Substitutions in a minibinder against a Leuconostoc DUF1819 protein

The target is a DUF1819 family protein from Leuconostoc, or possibly one domain of it.

Target sequence: MKEYNAGIVSTSFWYDEFRQYIQLINSGMTTEEIREQAVDSNLFLASTTARAKRMIGAVSKRVNSLDEDVKILFNVLDISNQKALNMIAIMNTNKLIKEFMYEVYRNELIMGDSVIETHEYIAFFNKKQSESVEIAAWTDQTVKRMRGIIHTFLIDAGLVVERDRKDYIRRVQLNHQLRELFINNGQQILVDSLTGEH

The binder has 90 residues and faces the target with two helices.

Starting binder: DDPFPDDEDEAERRRRRRQRRRRLRMLLEILYQILFQLEQLQEKMAKGGGGGDDDREAEAKYLAKLIRRLKRKIKNLREEMARAEAREES

In silico complex, binder last:
């Protein structure tokens, strides 16, 4: 059984599609109905049917990983929190990214360093390769792509700003109700990963 | 070794019930706060909606539907809490 999935390198952050999908679910459409619109009516304006299927496959998993109350709250979140929620949804669907956020991103927040450098990305993957036979089997190209996708997702989520080949952390101020929903559901690890808190 | 394992099982069940009731109470408070924010957004849309825009009308219907769903969820949660409190009465 695969514990880690490198297939995420073929996806993007897809914030607009994530927001649109949440609105459709909130309006009462079923997962099946939305999938039909994405594939048959090209809801996401994909260049090919294969890409449309890839887009809806990823976006549906991300949105469906979120609790109903969180999806309702989405409508009053500012853009920063909506993008943070998109990142949380990605973490729910990808163990490696979830681990990067908790082990690297959160650690930088705790230490008061506001910078993630290239060697810290490399060190994270070196550590995972030593801990997991599955990741150890990844080619160098796969590892490079995975580092790139984590970097790109952090930028798109607004969690870092790249300057002079360094990733400067931008601390999100999580909406109070969003934070409380995750804590009440036993998902405080997700809150801690983005805030570096207690 | 504990000679009265039934007492420990009963105490653990009581603790789980207290935890569940506390979690439901917290959730209810969160949902009321969300409802307030949605109603504030609804009021803002009504004040700003002088144009008769089709997109704005659709957004108002979407928001109204969402508010009705949330109110129904709050009602159901209050009933669940009432049952939980009745079970804890002594």

The site is mostly helical, spanning target residues Ile22 to Ser27, Glu68 to Val76 and Asn175 to Asn184. All structures here are computed, and every verdict on binding comes from a prediction, not a measurement. Each candidate is compared with the template, meaning the best design up to that point.

1. Problem: What happens with phenylalanine in place of binder Ile34 and leucine in place of Lys65? Ile34 packs against target Leu73 and Gln177, and Lys65 hydrogen-bonds to the backbone of target Ser27. Solution: The candidate ranks far worse, with no reliable placement on the target. The ring may be too bulky for the space isoleucine fills, though the change at 65 could also contribute.

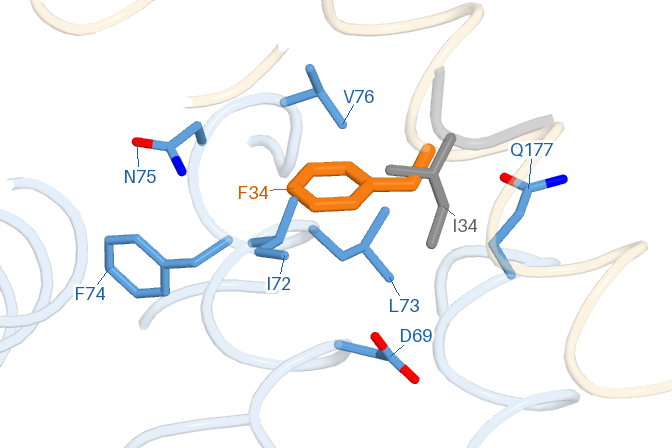
Phenylalanine at binder position 34, overlaid on the template's pose near target Leu73 and Gln177, with the old side chain gray, the new one orange and target residues blue. These views use one predicted model apiece and draw its polar contacts as dashes; only those that persist from model to model count as bonds in the text.

2. Problem: How do tyrosine in place of binder Arg69 and glycine in place of Lys73 fare? Arg69 hydrogen-bonds to the backbone of target Asn26 and pairs with Glu68, while Lys73 forms salt bridges with target Glu68 and Asp69. Solution: This pair ranks far worse and yields no dependable complex. The acidic patch loses its positive partners, and glycine may also loosen the helix.

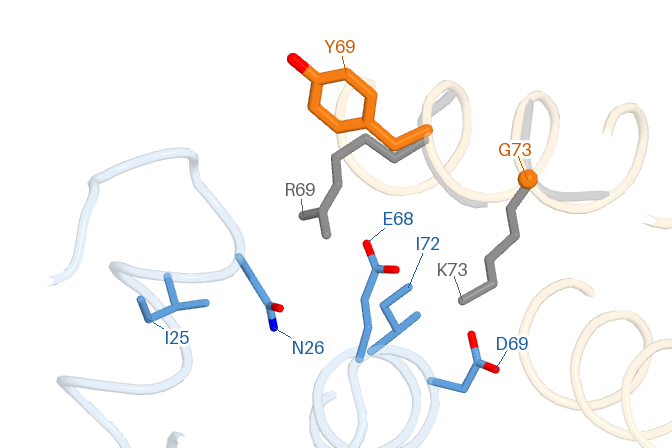
Binder Tyr69 and Gly73, overlaid on the template's pose near target Glu68 and Asp69.

3. Problem: What follows from isoleucine in place of binder Leu27, tyrosine in place of Leu66 and arginine in place of Asn76? Leu27 grazes target Asp69, Leu181 and Asn184, Leu66 sits against target Asn26, Ile72 and Asn75, and Asn76 has no lasting contact. Solution: The result ranks far worse, and its docking is uncertain. Crowding at 66, the most engaged of these positions, is a plausible cause.

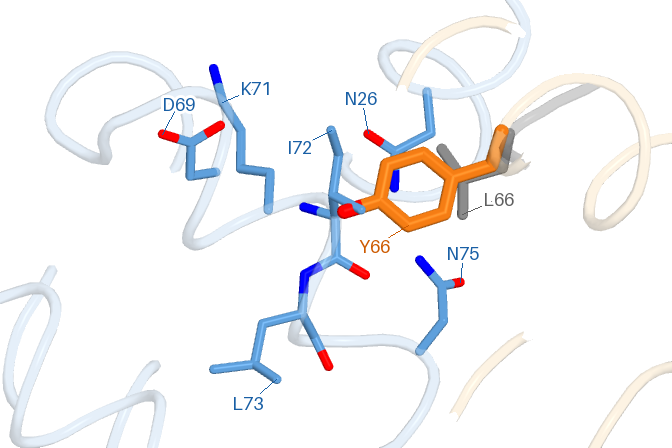
Binder Tyr66, overlaid on the template's pose near target Asn26, Ile72 and Asn75.

4. Problem: What about isoleucine in place of binder Leu27, tryptophan in place of Gln33 and arginine in place of Lys73? Leu27 is peripheral, Gln33 hydrogen-bonds to target Gln177, and Lys73 bridges target Glu68 and Asp69. Solution: It ranks worse. Binder Ile27 meets target Asn184 and Trp33 lies against target Val76 and Gln177, but the hydrogen bond at 33 disappears and Arg73 pairs only with Asp69. Binder Ile30 and Ile34 also lose some packing, so the new contacts probably fail to repay the losses.

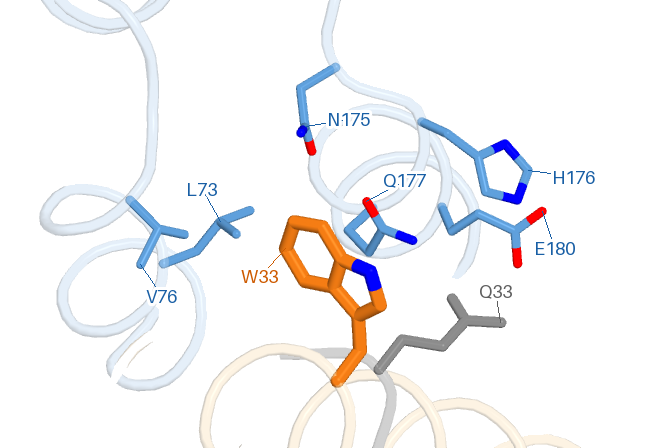
Tryptophan at binder position 33, near target Val76 and Gln177.

5. Problem: How does the binder respond to lysine in place of Leu31, histidine in place of Leu66 and valine in place of Leu70? Leu31 rests on target Asp69, Leu66 on target Asn26, Ile72 and Asn75, and Leu70 brushes target Ile72. Solution: The candidate ranks far worse, without a trustworthy pose. Making these leucines polar or smaller may disrupt both the interface and the packing between the binder's helices.

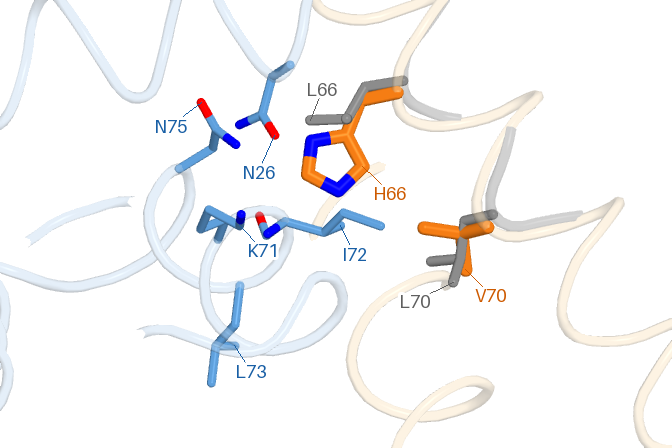
Binder His66 and Val70, overlaid on the template's pose near target Asn26, Ile72 and Asn75.

6. Problem: What comes of asparagine in place of binder Met26, glutamate in place of Lys44 and arginine in place of Asn76? Met26 only skims target Asn184, and the others have no regular target contact. Solution: This candidate ranks better and becomes the template, with all three substitutions carried forward. Binder Asn26 hydrogen-bonds to target Asn184, although Leu66 slips off target Ile72. Pairing amide with amide is a likely benefit, but Glu44 and Arg76, still without steady contacts, could help indirectly.

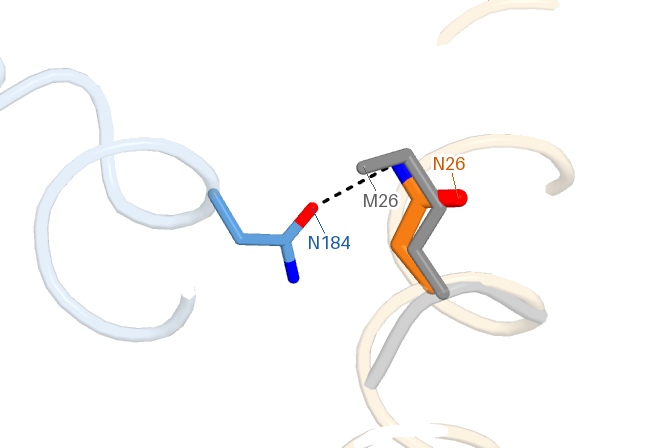
Asparagine at binder position 26, beside target Asn184.

7. Problem: What is the effect of aspartate in place of binder Gln37 and asparagine in place of Tyr62? Gln37 touches target Val76 and hydrogen-bonds to Gln177. Tyr62 lies across target Gln23, Asn26, Ser27 and Asn75, hydrogen-bonding to the asparagines. Solution: The candidate ranks about the same, and the template stays. Asp37 keeps only target Val76, Asn62 just reaches target Ser27, and binder Leu66 regains target Ile72. The contacts do not readily explain why so much loss costs so little.

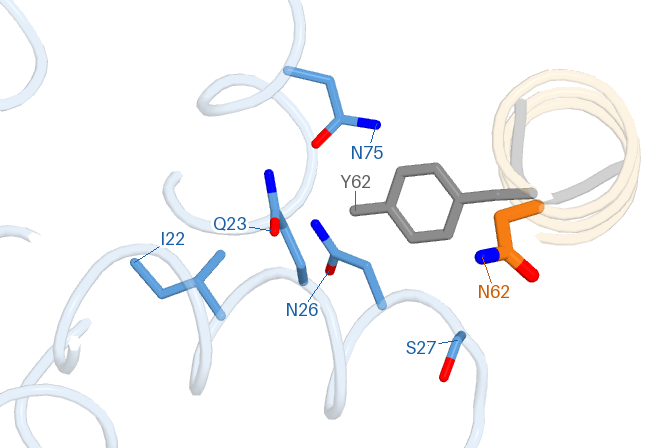
Asparagine at binder position 62, near target Gln23, Asn26, Ser27 and Asn75.

8. Problem: How do alanine in place of binder Phe36, asparagine in place of Tyr62 and alanine in place of Lys73 perform? Phe36 has no consistent target contact, Tyr62 covers the patch around target Asn26, and Lys73 pairs with target Glu68 and Asp69. Solution: Together they rank far worse, leaving the binder's position unresolved. Since candidate 7 tolerates Asn62, the missing salt bridges are the likelier cause, though Phe36 may support the fold.

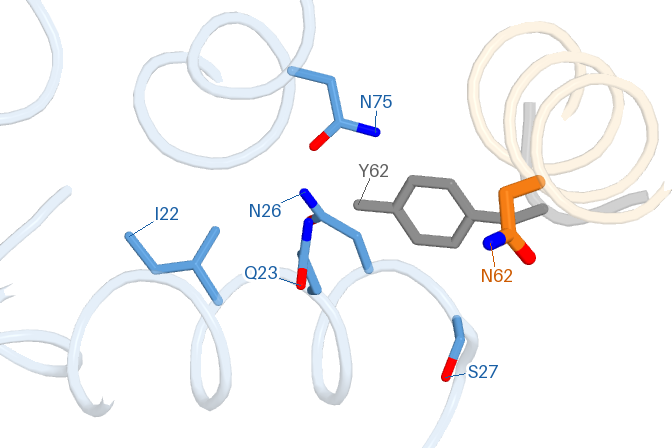
Binder Asn62, shown with target Gln23, Asn26, Ser27 and Asn75.

9. Problem: What happens with methionine in place of binder Ile30, lysine in place of Arg69 and serine in place of Lys73? Ile30 nestles against target Gln177, Glu180 and Leu181. Arg69 engages target Asn26 and Glu68, and Lys73 engages target Glu68 and Asp69. Solution: This set ranks far worse, and no convincing complex emerges. Lost charge at 73 is again a suspect, but flexible methionine may also fit less snugly than isoleucine.

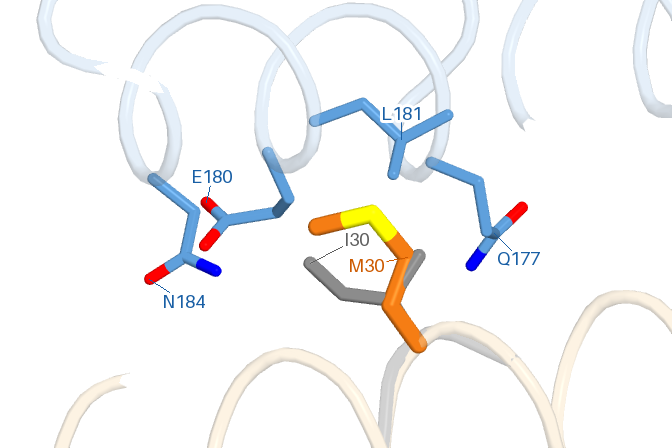
Binder Met30, overlaid on the template's pose near target Gln177, Glu180 and Leu181.

10. Problem: What about asparagine in place of binder Leu27 and methionine in place of both Leu38 and Lys65? Leu27 lightly touches target Asp69, Leu38 rests on target Val76, and Lys65 bonds to the backbone of target Ser27. Solution: The candidate ranks worse. Asn27 hydrogen-bonds to target Asp69, Met38 reaches target Ile72 as well as Val76, and Met65 leans on target Asn26. However, binder Gln37 loses target Val76 and Tyr62 loses its bond to target Asn75, suggesting that the gains disturb their neighbors.

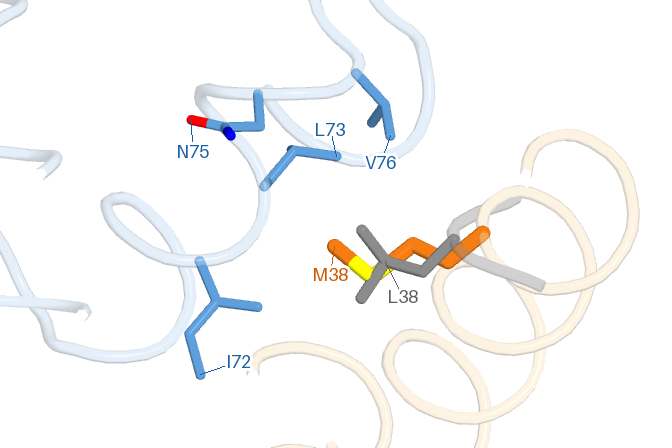
Methionine at binder position 38, near target Ile72 and Val76.

11. Problem: What results from histidine in place of binder Leu31, threonine in place of Tyr62 and phenylalanine in place of Leu66? Leu31 contacts target Asp69, while Tyr62 and Leu66 both lie against target Asn26 and Asn75. Solution: It ranks far worse, with no settled binding mode. Phenylalanine is nonpolar like leucine, so any trouble at 66 may lie in size and shape.

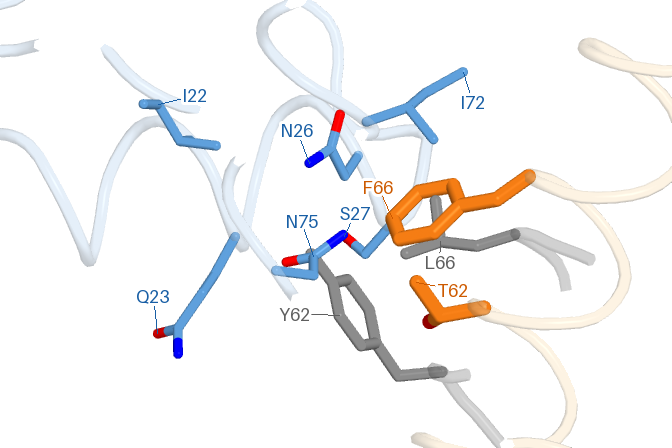
Binder Thr62 and Phe66, near target Asn26, Ile72 and Asn75.

12. Problem: How do histidine in place of binder Leu31, asparagine in place of Tyr62 and threonine in place of Lys65 fare? The old residues contact target Asp69, the patch around target Asn26 and the backbone of target Ser27, respectively. Solution: This combination ranks worse. His31 hydrogen-bonds to target Asp69, Asn62 touches target Ser27, and Thr65 grazes target Asn26. Binder Arg76 takes over target Glu68 from Lys73, and Leu38 leaves target Val76, perhaps reflecting a poorer fit. Because His31 still permits docking here, it probably does not explain candidate 11 alone.

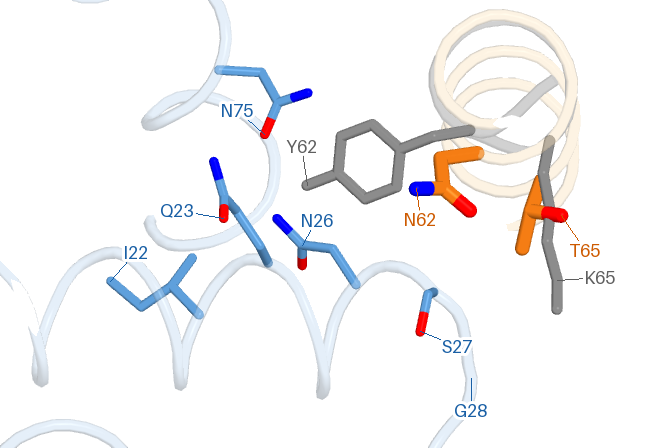
Binder Asn62 and Thr65, near target Asn26 and Ser27.

13. Problem: What follows from isoleucine in place of binder Leu28, aspartate in place of Tyr62 and tyrosine in place of Leu66? Leu28 makes no sustained target contact, and the others meet target Asn26 and Asn75. Solution: The candidate ranks far worse and cannot be placed with confidence. A ring at 66 again accompanies the decline, though the new charge at 62 could share the blame.

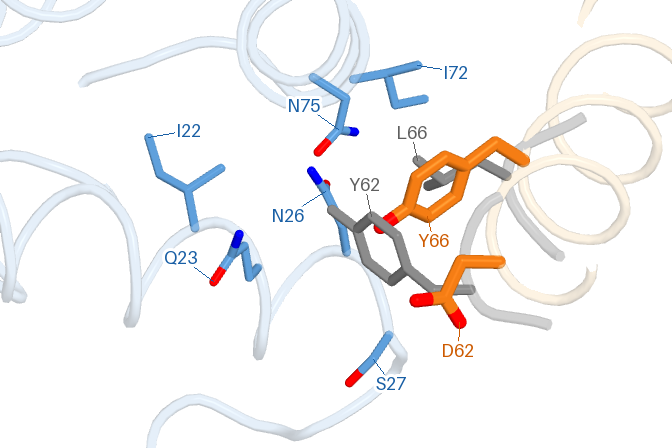
Binder Asp62 and Tyr66, near target Asn26, Ile72 and Asn75.

14. Problem: What is the effect of asparagine in place of binder Lys65 and tyrosine in place of Arg69? They hydrogen-bond to the backbones of target Ser27 and Asn26, respectively, and Arg69 also pairs with target Glu68. Solution: The pair ranks better, and both enter the template. Asn65 has no steady target contact, while Tyr69 hydrogen-bonds to target Glu68 and packs against it and Ile72. Binder Leu66 also recovers target Ile72. Tyrosine likely suits this spot because its ring covers nonpolar surface while its hydroxyl can meet the acid, though neither substitution is tested alone. The contrast with candidate 2 points to Gly73 as the liability there.

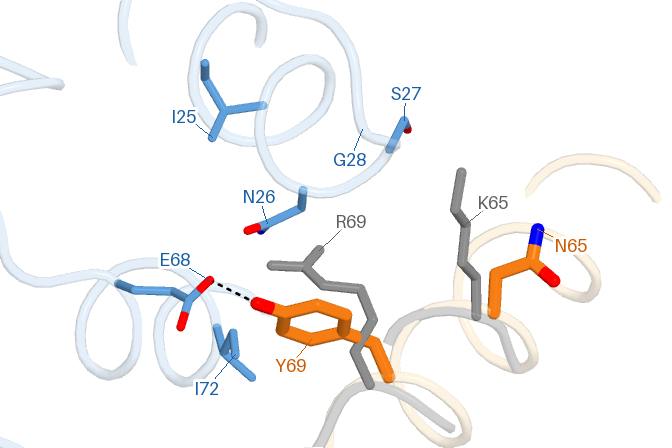
Binder Tyr69 and Asn65, near target Ser27, Glu68 and Ile72.

15. Problem: What happens with glycine in place of binder Ala11, glutamate in place of Gln33 and tyrosine in place of Leu66? Ala11 has no stable target contact, Gln33 rests on target Gln177, and Leu66 on target Asn26, Ile72 and Asn75. Solution: The result ranks far worse, with no credible pose. Tyrosine at 66 has now accompanied this outcome with different partners, strengthening the inference that it does not fit.

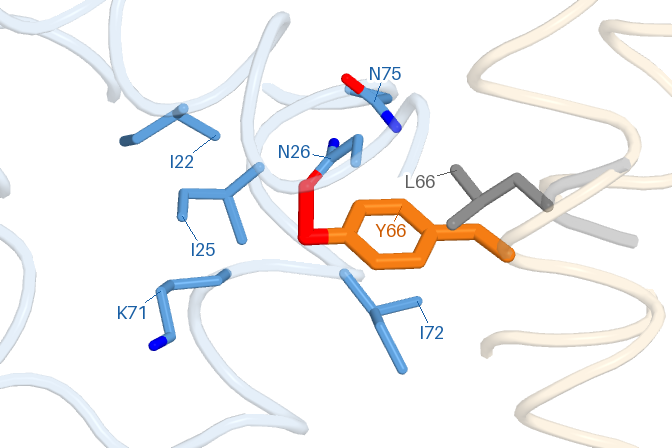
Binder Tyr66, overlaid on the template's pose beside target Asn26, Ile72 and Asn75.

16. Problem: How do isoleucine in place of binder Arg20, alanine in place of Leu70 and lysine in place of Leu77 perform? Only Leu70 steadily contacts the target, at Ile72. Solution: This candidate ranks worse. None of the new residues holds a target contact, and binder Ile34 loses target Gln177, although Lys73 packs closer to target Asp69. Alanine is probably too short to cover Ile72, while the other substitutions may affect the fold.

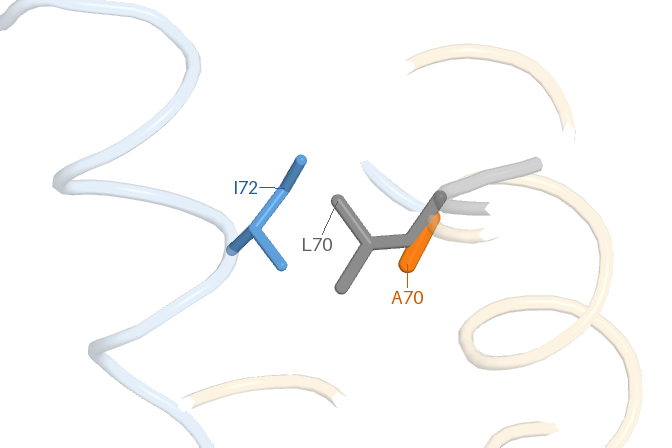
Alanine at binder position 70, opposite target Ile72.

The best design overall is candidate 14, which ranks better than the start and has a confidently predicted interface. It carries Asn26, Glu44, Asn65, Tyr69 and Arg76.

Final binder: DDPFPDDEDEAERRRRRRQRRRRLRNLLEILYQILFQLEQLQEEMAKGGGGGDDDREAEAKYLANLIRYLKRKIKRLREEMARAEAREES

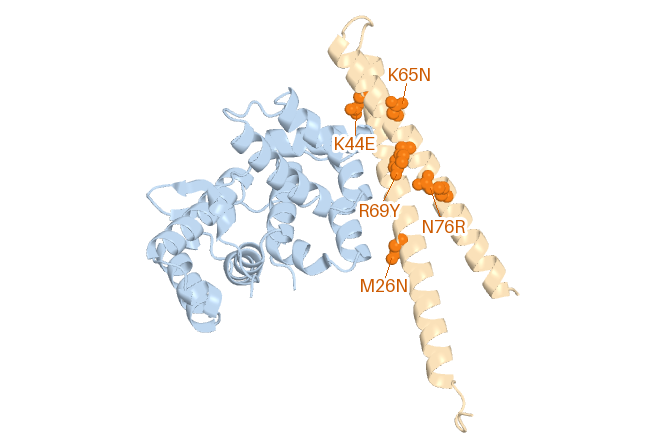
The final complex, with the target pale blue, the binder pale orange and side chains that differ from the start as orange spheres.

What does this target want? On the binder's first helix, the predictions favor aliphatic side chains at 30, 31, 34 and 38, against target Leu181, Asp69, Leu73 and Val76, respectively. They also favor amides along that helix: binder Asn26 facing target Asn184, and Gln33 and Gln37 facing target Gln177.

On the second helix, they favor Leu66 and Leu70 over target Ile72, Tyr69 between target Ile72 and Glu68, and Lys73 pairing with target Glu68 and Asp69. Binder Tyr62 makes broad contact but appears replaceable in at least one setting.

The main things to avoid are a ring at binder position 66 and a small, uncharged residue at 73. Every candidate with either ranks far worse, although each also carries other substitutions. Bulky aromatics at 33 and 34 and a shortened side chain at 70 look unfavorable too, on thinner evidence.